# Shaping a nanobody against 3-dehydroquinate dehydratase

An arginine on a helix of 3-dehydroquinate dehydratase offers a binder both a positive charge and a long side chain to lie against. The rest of the site is mostly loops, including the target's highly charged C-terminal tail. All structures and binding outcomes here are computed predictions, and none comes from an assay.

Target sequence: MNILVLNGPNLATLGRREVEIYGKETLADIEKAMMHRAGELQSKLRFFQSNHEGALIDEIESRASETDAIIINPGGLSHTSYPLYDALRAFAKPVLEVHISNIFAREEFRHRSVTGAAAVGVITGLGTSSYLLALEFLTRERGR

Starting nanobody: EVQLVESGGGLVQAGGSLRLSCVASGITISGKQLAWYRQPPGNERDWVATIQADGAKYADSVKGRFTVSRDNAKNTLYLQMNSLEPEDTATYYCWDLKGNIWGQGTLVTVSS

Computed backbone of the complex, before any changes:
Amino acid sequence: MNILVLNGPNLATLGRREVEIYGKETLADIEKAMMHRAGELQSKLRFFQSNHEGALIDEIESRASETDAIIINPGGLSHTSYPLYDALRAFAKPVLEVHISNIFAREEFRHRSVTGAAAVGVITGLGTSSYLLALEFLTRERGR
Amino acid sequence: EVQLVESGGGLVQAGGSLRLSCVASGITISGKQLAWYRQPPGNERDWVATIQADGAKYADSVKGRFTVSRDNAKNTLYLQMNSLEPEDTATYYCWDLKGNIWGQGTLVTVSS
């Protein structure tokens, strides 16, 4: 299974910014843990991070034909981006949305996920485990 | 208990047509995101088509030849396959994306 793992705005600074909210694990730490688990599950991962809405959309579109599923942490775009929602819907294959922090325990404007409506599910508040559980779900015995 | 049961596979000559059915039980398919996948012999499962509330999407290799549809009254997903080619030979599966539920598959063999 070929899985595209997307990280939106401000996620490149994980481990160095707002660690009380997001923890001390870097994006590279998350990617390493996911790569290890994907190897055990015989899945292939591709990682992409951007602070730019259009770059995330372009990556989805350019990789769509070779991608079986998406795991996305949209960052703040989760709450505001209809264009990203549209791109995730147009992908027409499984999308799982993830968040490191529990978005329901944060500011009221974070309680709604626009992009989450394009996902088959949303995992929030479990740190790195949010990504790993999304990977486990996509690679259950029936999924490959 | 949720089940998806595919049928309609068989042997067909190149250029021919076949319609696959996927009968669902334990869930209602109306408005759900459902997909067809295929697994060629000795290969990984490939995406074929997805139907959702606002339309359908197709893999480039089948676009214009295959049509996905649903009959809500019969709780059945269909795949109409036209202009079949030997490369379409595979076991075809329907999939409930949200529940991650697969059918057992139906074999399609396209002979030249």

Numbering is sequential along each chain and follows no antibody scheme. At the start, the binder's CDR2 loop meets that arginine, target Arg89, and nearby Ala92, while CDR3 rests on target Lys93 and Pro94. Each trial alters the reference, meaning the best design so far, and is compared with it.

## Trial 1: Leucine in place of Lys57

Q: What does leucine do in place of the binder's Lys57, in CDR2?

A: Computed binding goes down. Lys57 rests against target Ala92, whereas the leucine variant cannot be placed reliably, so no contacts explain the loss. The starting design remains the reference.

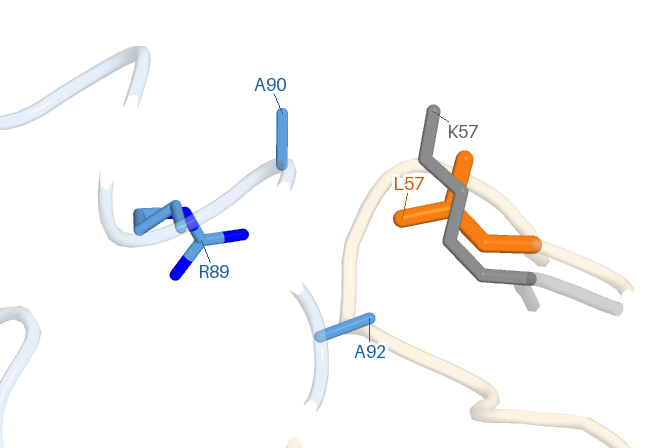
Leucine (orange) in place of binder Lys57 (gray), with target Arg89, Ala90 and Ala92 (blue). Here and below, any dashes link polar atoms that lie close in one sampled model; the discussion ignores those that don't recur across predictions.

## Trial 2: Asparagine in place of Asp54, isoleucine in place of Leu97

Q: How do these substitutions in CDR2 and CDR3 fare together?

A: The pair is predicted to be harmful and is dropped. Binder Asp54 forms a salt bridge with target Arg89, and Leu97 leans on target Lys93. The variant has no dependable pose. Removing the charge may be responsible, but so may isoleucine's different branching.

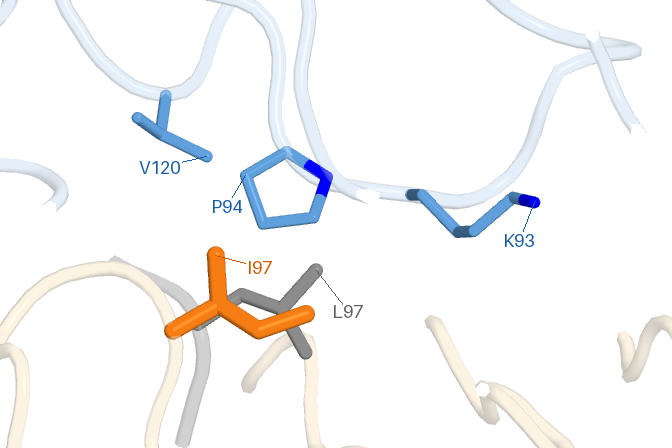
Isoleucine in place of binder Leu97, with target Lys93, Pro94 and Val120.

## Trial 3: Tyrosine in place of Lys57

Q: What happens with tyrosine at binder position 57?

A: Predicted affinity rises. Where lysine meets only target Ala92, tyrosine also covers Ala90 and hydrogen-bonds to Arg89. A flat ring with a polar tip seems to suit small alanines beside an arginine. Tyr57 joins the reference.

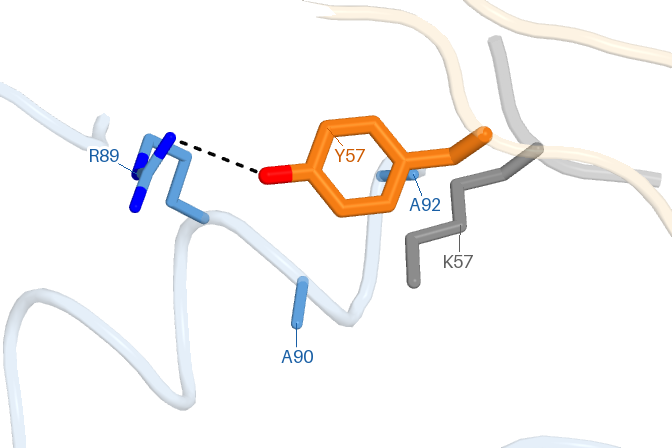
Tyrosine in place of binder Lys57, with target Arg89, Ala90 and Ala92.

## Trial 4: Tyrosine in place of Gln52

Q: How does CDR2 respond to tyrosine at position 52?

A: The modelled interaction gets much stronger. Tyrosine keeps glutamine's hydrogen bond to the backbone of target Arg89 and adds packing against Arg89 and Ala92, probably burying more surface. The pose also shifts, and binder Asn100 now lies against target Arg140. Tyr52 is carried forward.

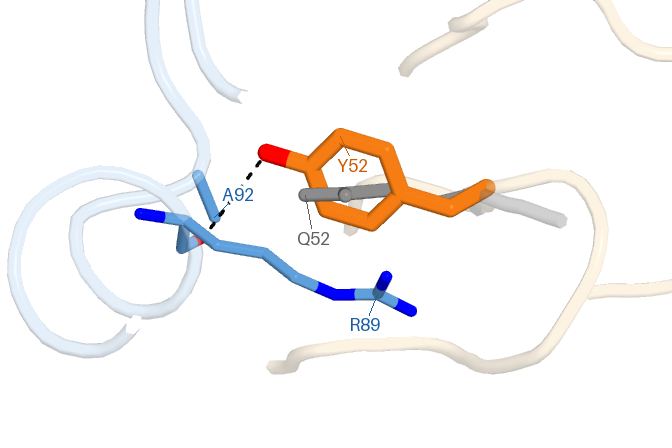
Tyrosine in place of binder Gln52, with target Arg89 and Ala92.

## Trial 5: Isoleucine in place of Gln33, asparagine in place of Asp54

Q: What follows from these substitutions in CDR1 and CDR2?

A: Computed binding goes down sharply, and neither is kept. Binder Gln33 only grazes target Ala117, Ala119 and Val120, while Asp54 pairs with target Arg89. The variant's placement is uncertain. As in trial 2, suspicion falls on the lost charge, though neither trial isolates it.

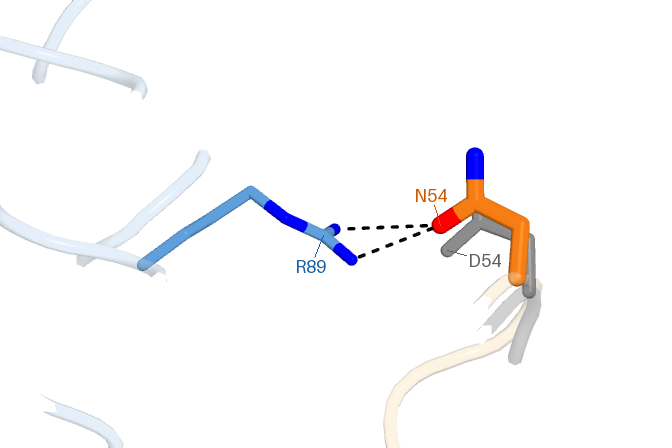
Asparagine in place of binder Asp54, with target Arg89.

## Trial 6: Tryptophan in place of Tyr57

Q: What does a larger ring do at binder position 57?

A: It is computed to be strongly unfavorable. Tryptophan still covers target Ala90 and Ala92 but loses the packing that tyrosine now makes with Arg89. Its bulk may fit poorly beside the arginine. Tyr57 stays.

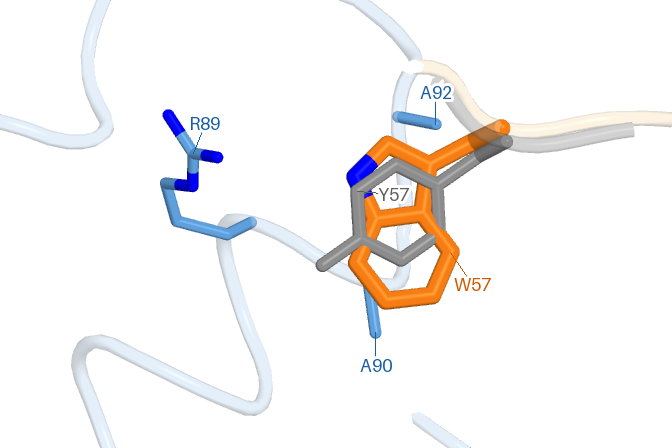
Tryptophan in place of binder Tyr57, with target Arg89, Ala90 and Ala92.

## Trial 7: Tyrosine in place of Leu97, asparagine in place of Gly99

Q: How does this pair of CDR3 substitutions fare?

A: Computed binding goes up, and both enter the reference. Binder Tyr97 retains leucine's packing against target Lys93, Pro94 and Val120. It adds a side-chain hydrogen bond to the backbone of target Ala92, and its own backbone bonds to target Arg140.

Binder Asn99 merely brushes the target's tail. Nearby, binder Asn100 gains a backbone-to-backbone hydrogen bond with target Gly143, and binder Trp102 settles against target Arg142. The contacts suggest a role for tyrosine, but the credit belongs to the pair.

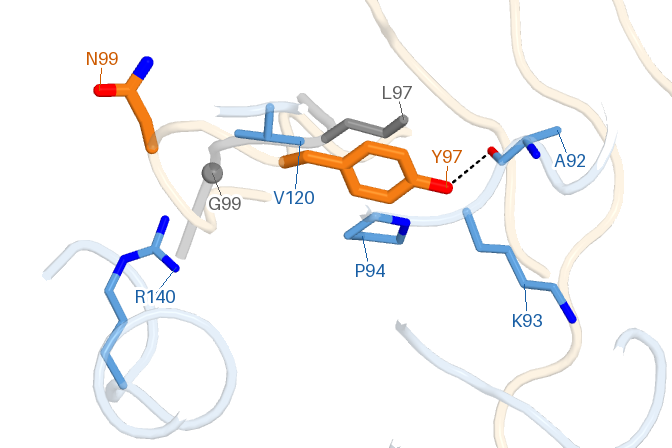
Tyrosine and asparagine in place of binder Leu97 and Gly99, with target Ala92, Lys93, Pro94, Val120 and Arg140.

## Trial 8: Aspartate in place of Asn99, glutamine in place of Asn100

Q: What do an acid and a longer amide do in CDR3?

A: Predicted affinity falls, so the reference stands. Binder Asp99 gains a backbone hydrogen bond to target Arg142. However, Gln100 lies against target Phe137, giving up asparagine's bonds to the backbone of target Arg140, Glu141 and Gly143. Binder Lys98 and Trp102 also lose their holds on the tail, suggesting a network that depends on precise spacing.

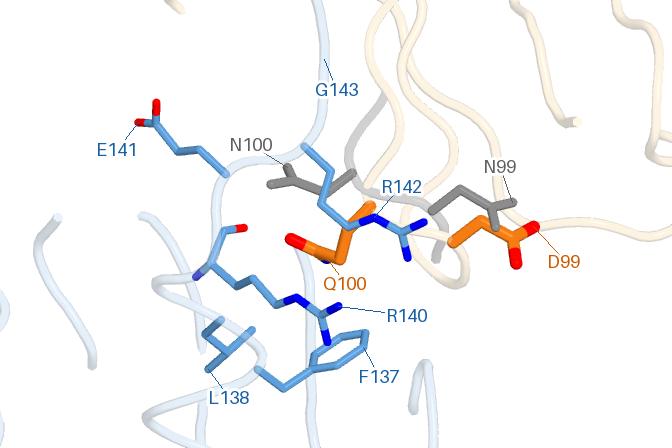
Aspartate and glutamine in place of binder Asn99 and Asn100, with target Phe137 and Arg140 through Gly143.

## Trial 9: Phenylalanine in place of Tyr57

Q: What happens when binder Tyr57 sheds its hydroxyl?

A: The modelled interaction gets weaker. Both rings contact target Arg89, Ala90 and Ala92, so the contacts leave the difference unexplained. Tyrosine is retained.

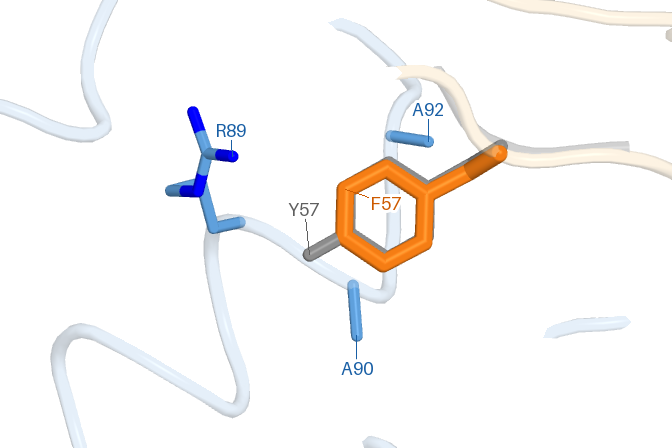
Phenylalanine in place of binder Tyr57, with target Arg89, Ala90 and Ala92.

## Trial 10: Serine in place of Tyr97, arginine in place of Lys98

Q: How does CDR3 take these neighboring substitutions?

A: They are predicted to be very harmful and are discarded. Both new residues only skim the target, losing tyrosine's packing and hydrogen bonds as well as lysine's backbone bond to target Arg140. Binder Asn100 trades its bond with target Gly143 for contact with Arg142. Serine is probably too small to fill the ring's space, though arginine may contribute.

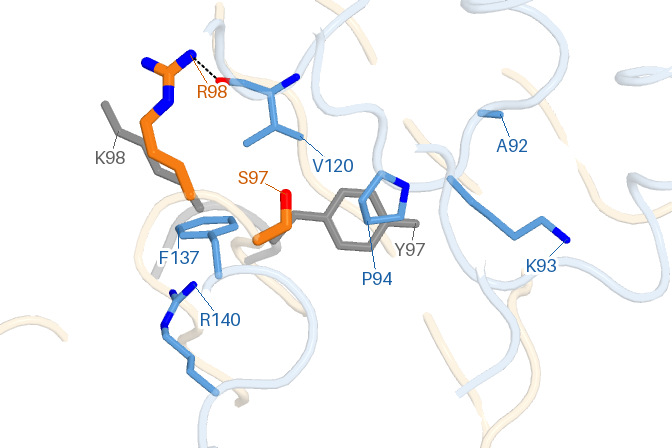
Serine and arginine in place of binder Tyr97 and Lys98, with target Ala92, Lys93, Pro94, Val120, Phe137 and Arg140.

## Trial 11: Serine in place of Ala53

Q: What does a hydroxyl do at this CDR2 position?

A: Computed binding is essentially unchanged. Neither residue makes lasting contact with the target, which probably explains the tolerance. The reference keeps Ala53.

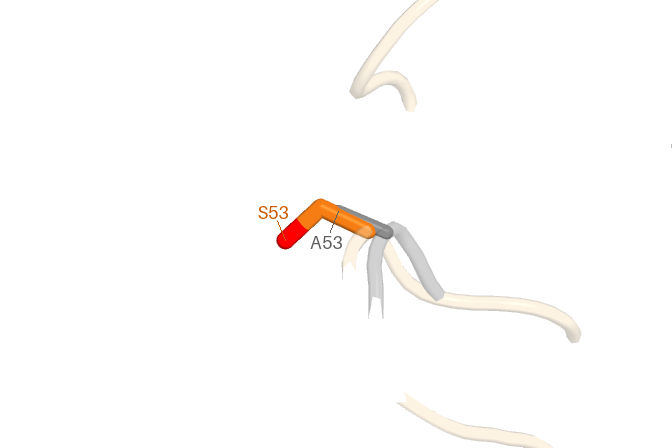
Serine in place of binder Ala53, with no target residue near enough to draw.

## Trial 12: Glutamate in place of Tyr52, threonine in place of Ile101

Q: What comes of these polar substitutions in CDR2 and CDR3?

A: Predicted affinity falls steeply, and neither is adopted. In the reference, Tyr52 lies against target Arg89 and Ala92, and Ile101 against target Arg142. The variant yields no trustworthy pose. Lost packing at either position could be responsible.

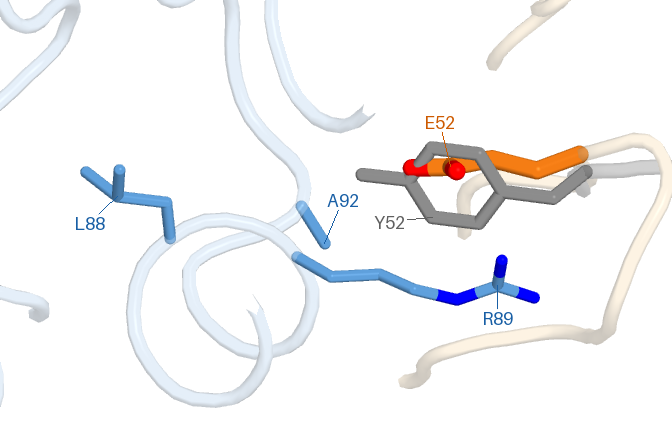
Glutamate in place of binder Tyr52, overlaid on the reference pose with target Leu88, Arg89 and Ala92.

## Trial 13: Valine in place of Tyr52

Q: How does a compact hydrophobic residue fare at binder position 52?

A: It is computed to be highly unfavorable, and no convincing pose emerges. Valine's side chain cannot hydrogen-bond to the backbone of target Arg89 and probably lacks the reach for tyrosine's packing. Tyr52 remains.

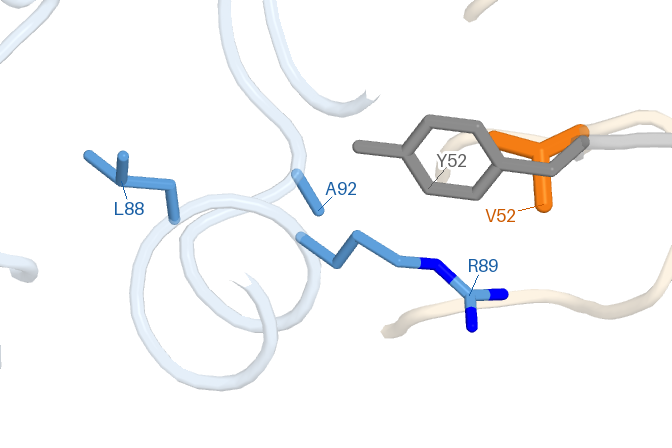
Valine in place of binder Tyr52, with target Leu88, Arg89 and Ala92.

## Trial 14: Tyrosine in place of Asp54

Q: What does another tyrosine in CDR2 do?

A: The modelled interaction gets much weaker, and the binder cannot be positioned with confidence. Tyrosine cannot reproduce the salt bridge with target Arg89. Together with the asparagine variants, this suggests that the charge matters, although bulk may also hurt. Asp54 stays.

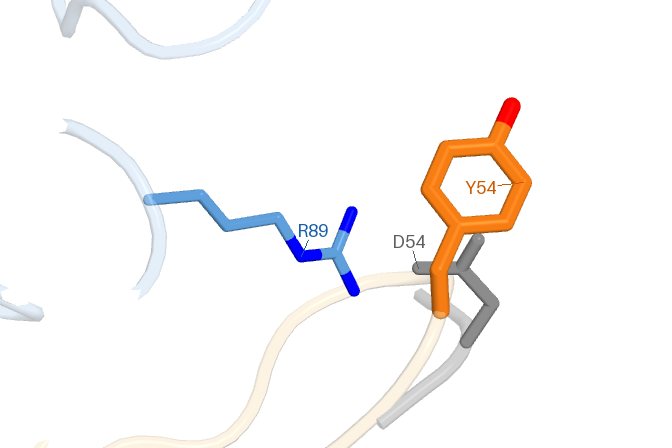
Tyrosine in place of binder Asp54, overlaid on the reference pose with target Arg89.

## Trial 15: Phenylalanine in place of Tyr97

Q: What happens when this CDR3 ring has no hydroxyl?

A: Computed binding goes down. Phenylalanine still meets target Pro94 and Val120 but loses the contact with Lys93 and the hydrogen bonds to Ala92 and Arg140. Binder Trp102 also stops packing against target Arg142. The hydroxyl may anchor the loop, and Tyr97 is kept.

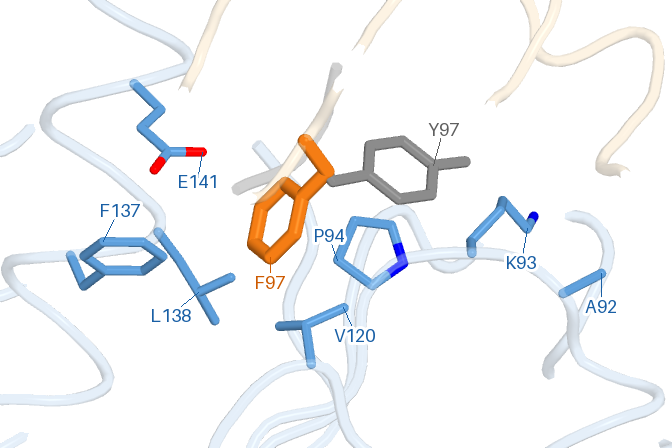
Phenylalanine in place of binder Tyr97, with target residues including Ala92, Lys93, Pro94 and Val120.

## Trial 16: Glutamine in place of Lys98, aspartate in place of Asn100

Q: How does a more negative CDR3 fare beside the target's arginine-rich tail?

A: Predicted affinity falls sharply, leaving the reference unchanged. Binder Asp100 forms salt bridges with target Arg140 and Arg142, but asparagine's bonds to the tail's backbone disappear, as do the backbone bonds from binder positions 98 and 102. Target Arg144 gains a bond to binder Gly103 but sits near the like charge of binder Arg45. The new attractions apparently cannot offset these costs.

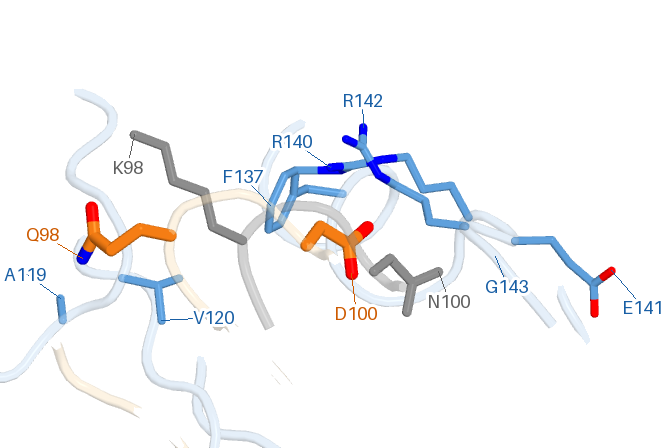
Glutamine and aspartate in place of binder Lys98 and Asn100, with target Val120, Phe137 and Arg140 through Gly143.

## Trial 17: Isoleucine in place of Tyr97

Q: What does a branched aliphatic residue do at binder position 97?

A: It is predicted to be harmful. Like phenylalanine, isoleucine keeps the packing with target Pro94 and Val120 without engaging Ala92, Lys93 or Arg140. Hydrophobic contact alone seems unable to match tyrosine, which stays.

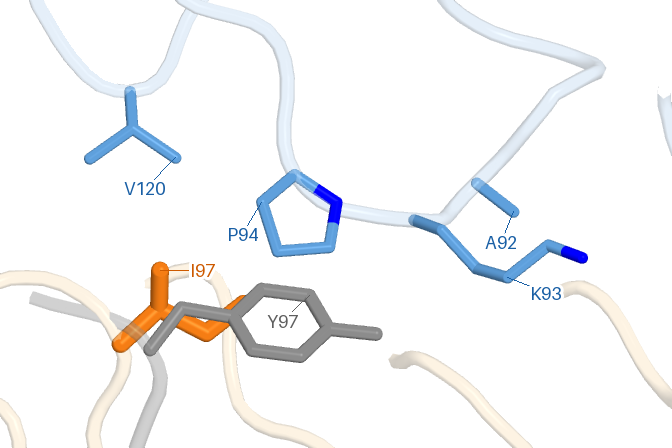
Isoleucine in place of binder Tyr97, with target Ala92, Lys93, Pro94 and Val120.

## The resulting design

The best design comes from trial 7, with tyrosine in place of Gln52, Lys57 and Leu97, and asparagine in place of Gly99. Its computed binding is far stronger than the starting design's, and its interface is predicted with moderate confidence.

Final nanobody: EVQLVESGGGLVQAGGSLRLSCVASGITISGKQLAWYRQPPGNERDWVATIYADGAYYADSVKGRFTVSRDNAKNTLYLQMNSLEPEDTATYYCWDYKNNIWGQGTLVTVSS

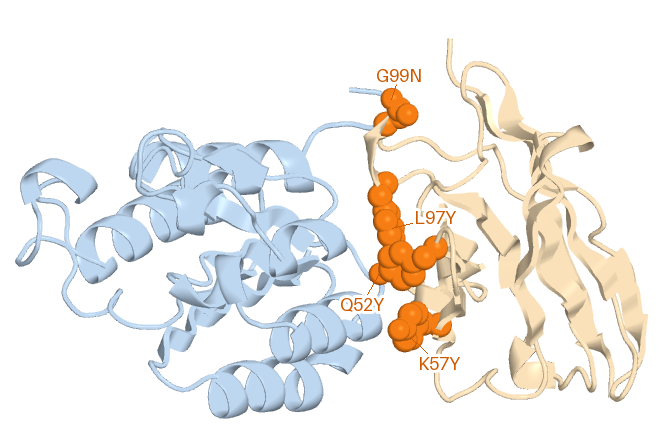
The final complex, with the target pale blue, the binder pale orange and the substituted side chains as orange spheres.

## What this target wants from a binder

Around target Arg89 and Ala92, the predictions favor tyrosines at binder positions 52 and 57, with aspartate at 54 to pair with the arginine. Binder Trp47 and Thr50 support this patch but are untested.

Over target Lys93, Pro94 and Val120, they favor tyrosine at binder position 97, where it both packs and hydrogen-bonds. Along the target's tail, they favor preserving the backbone hydrogen bonds involving binder Lys98, Asn100 and Trp102, although that evidence comes from paired substitutions.

The predictions argue against removing the acid at binder position 54, shrinking the side chains at 52 or 97, enlarging the ring at 57, dropping the hydroxyl at 57 or 97, or trading the tail's hydrogen bonds for salt bridges.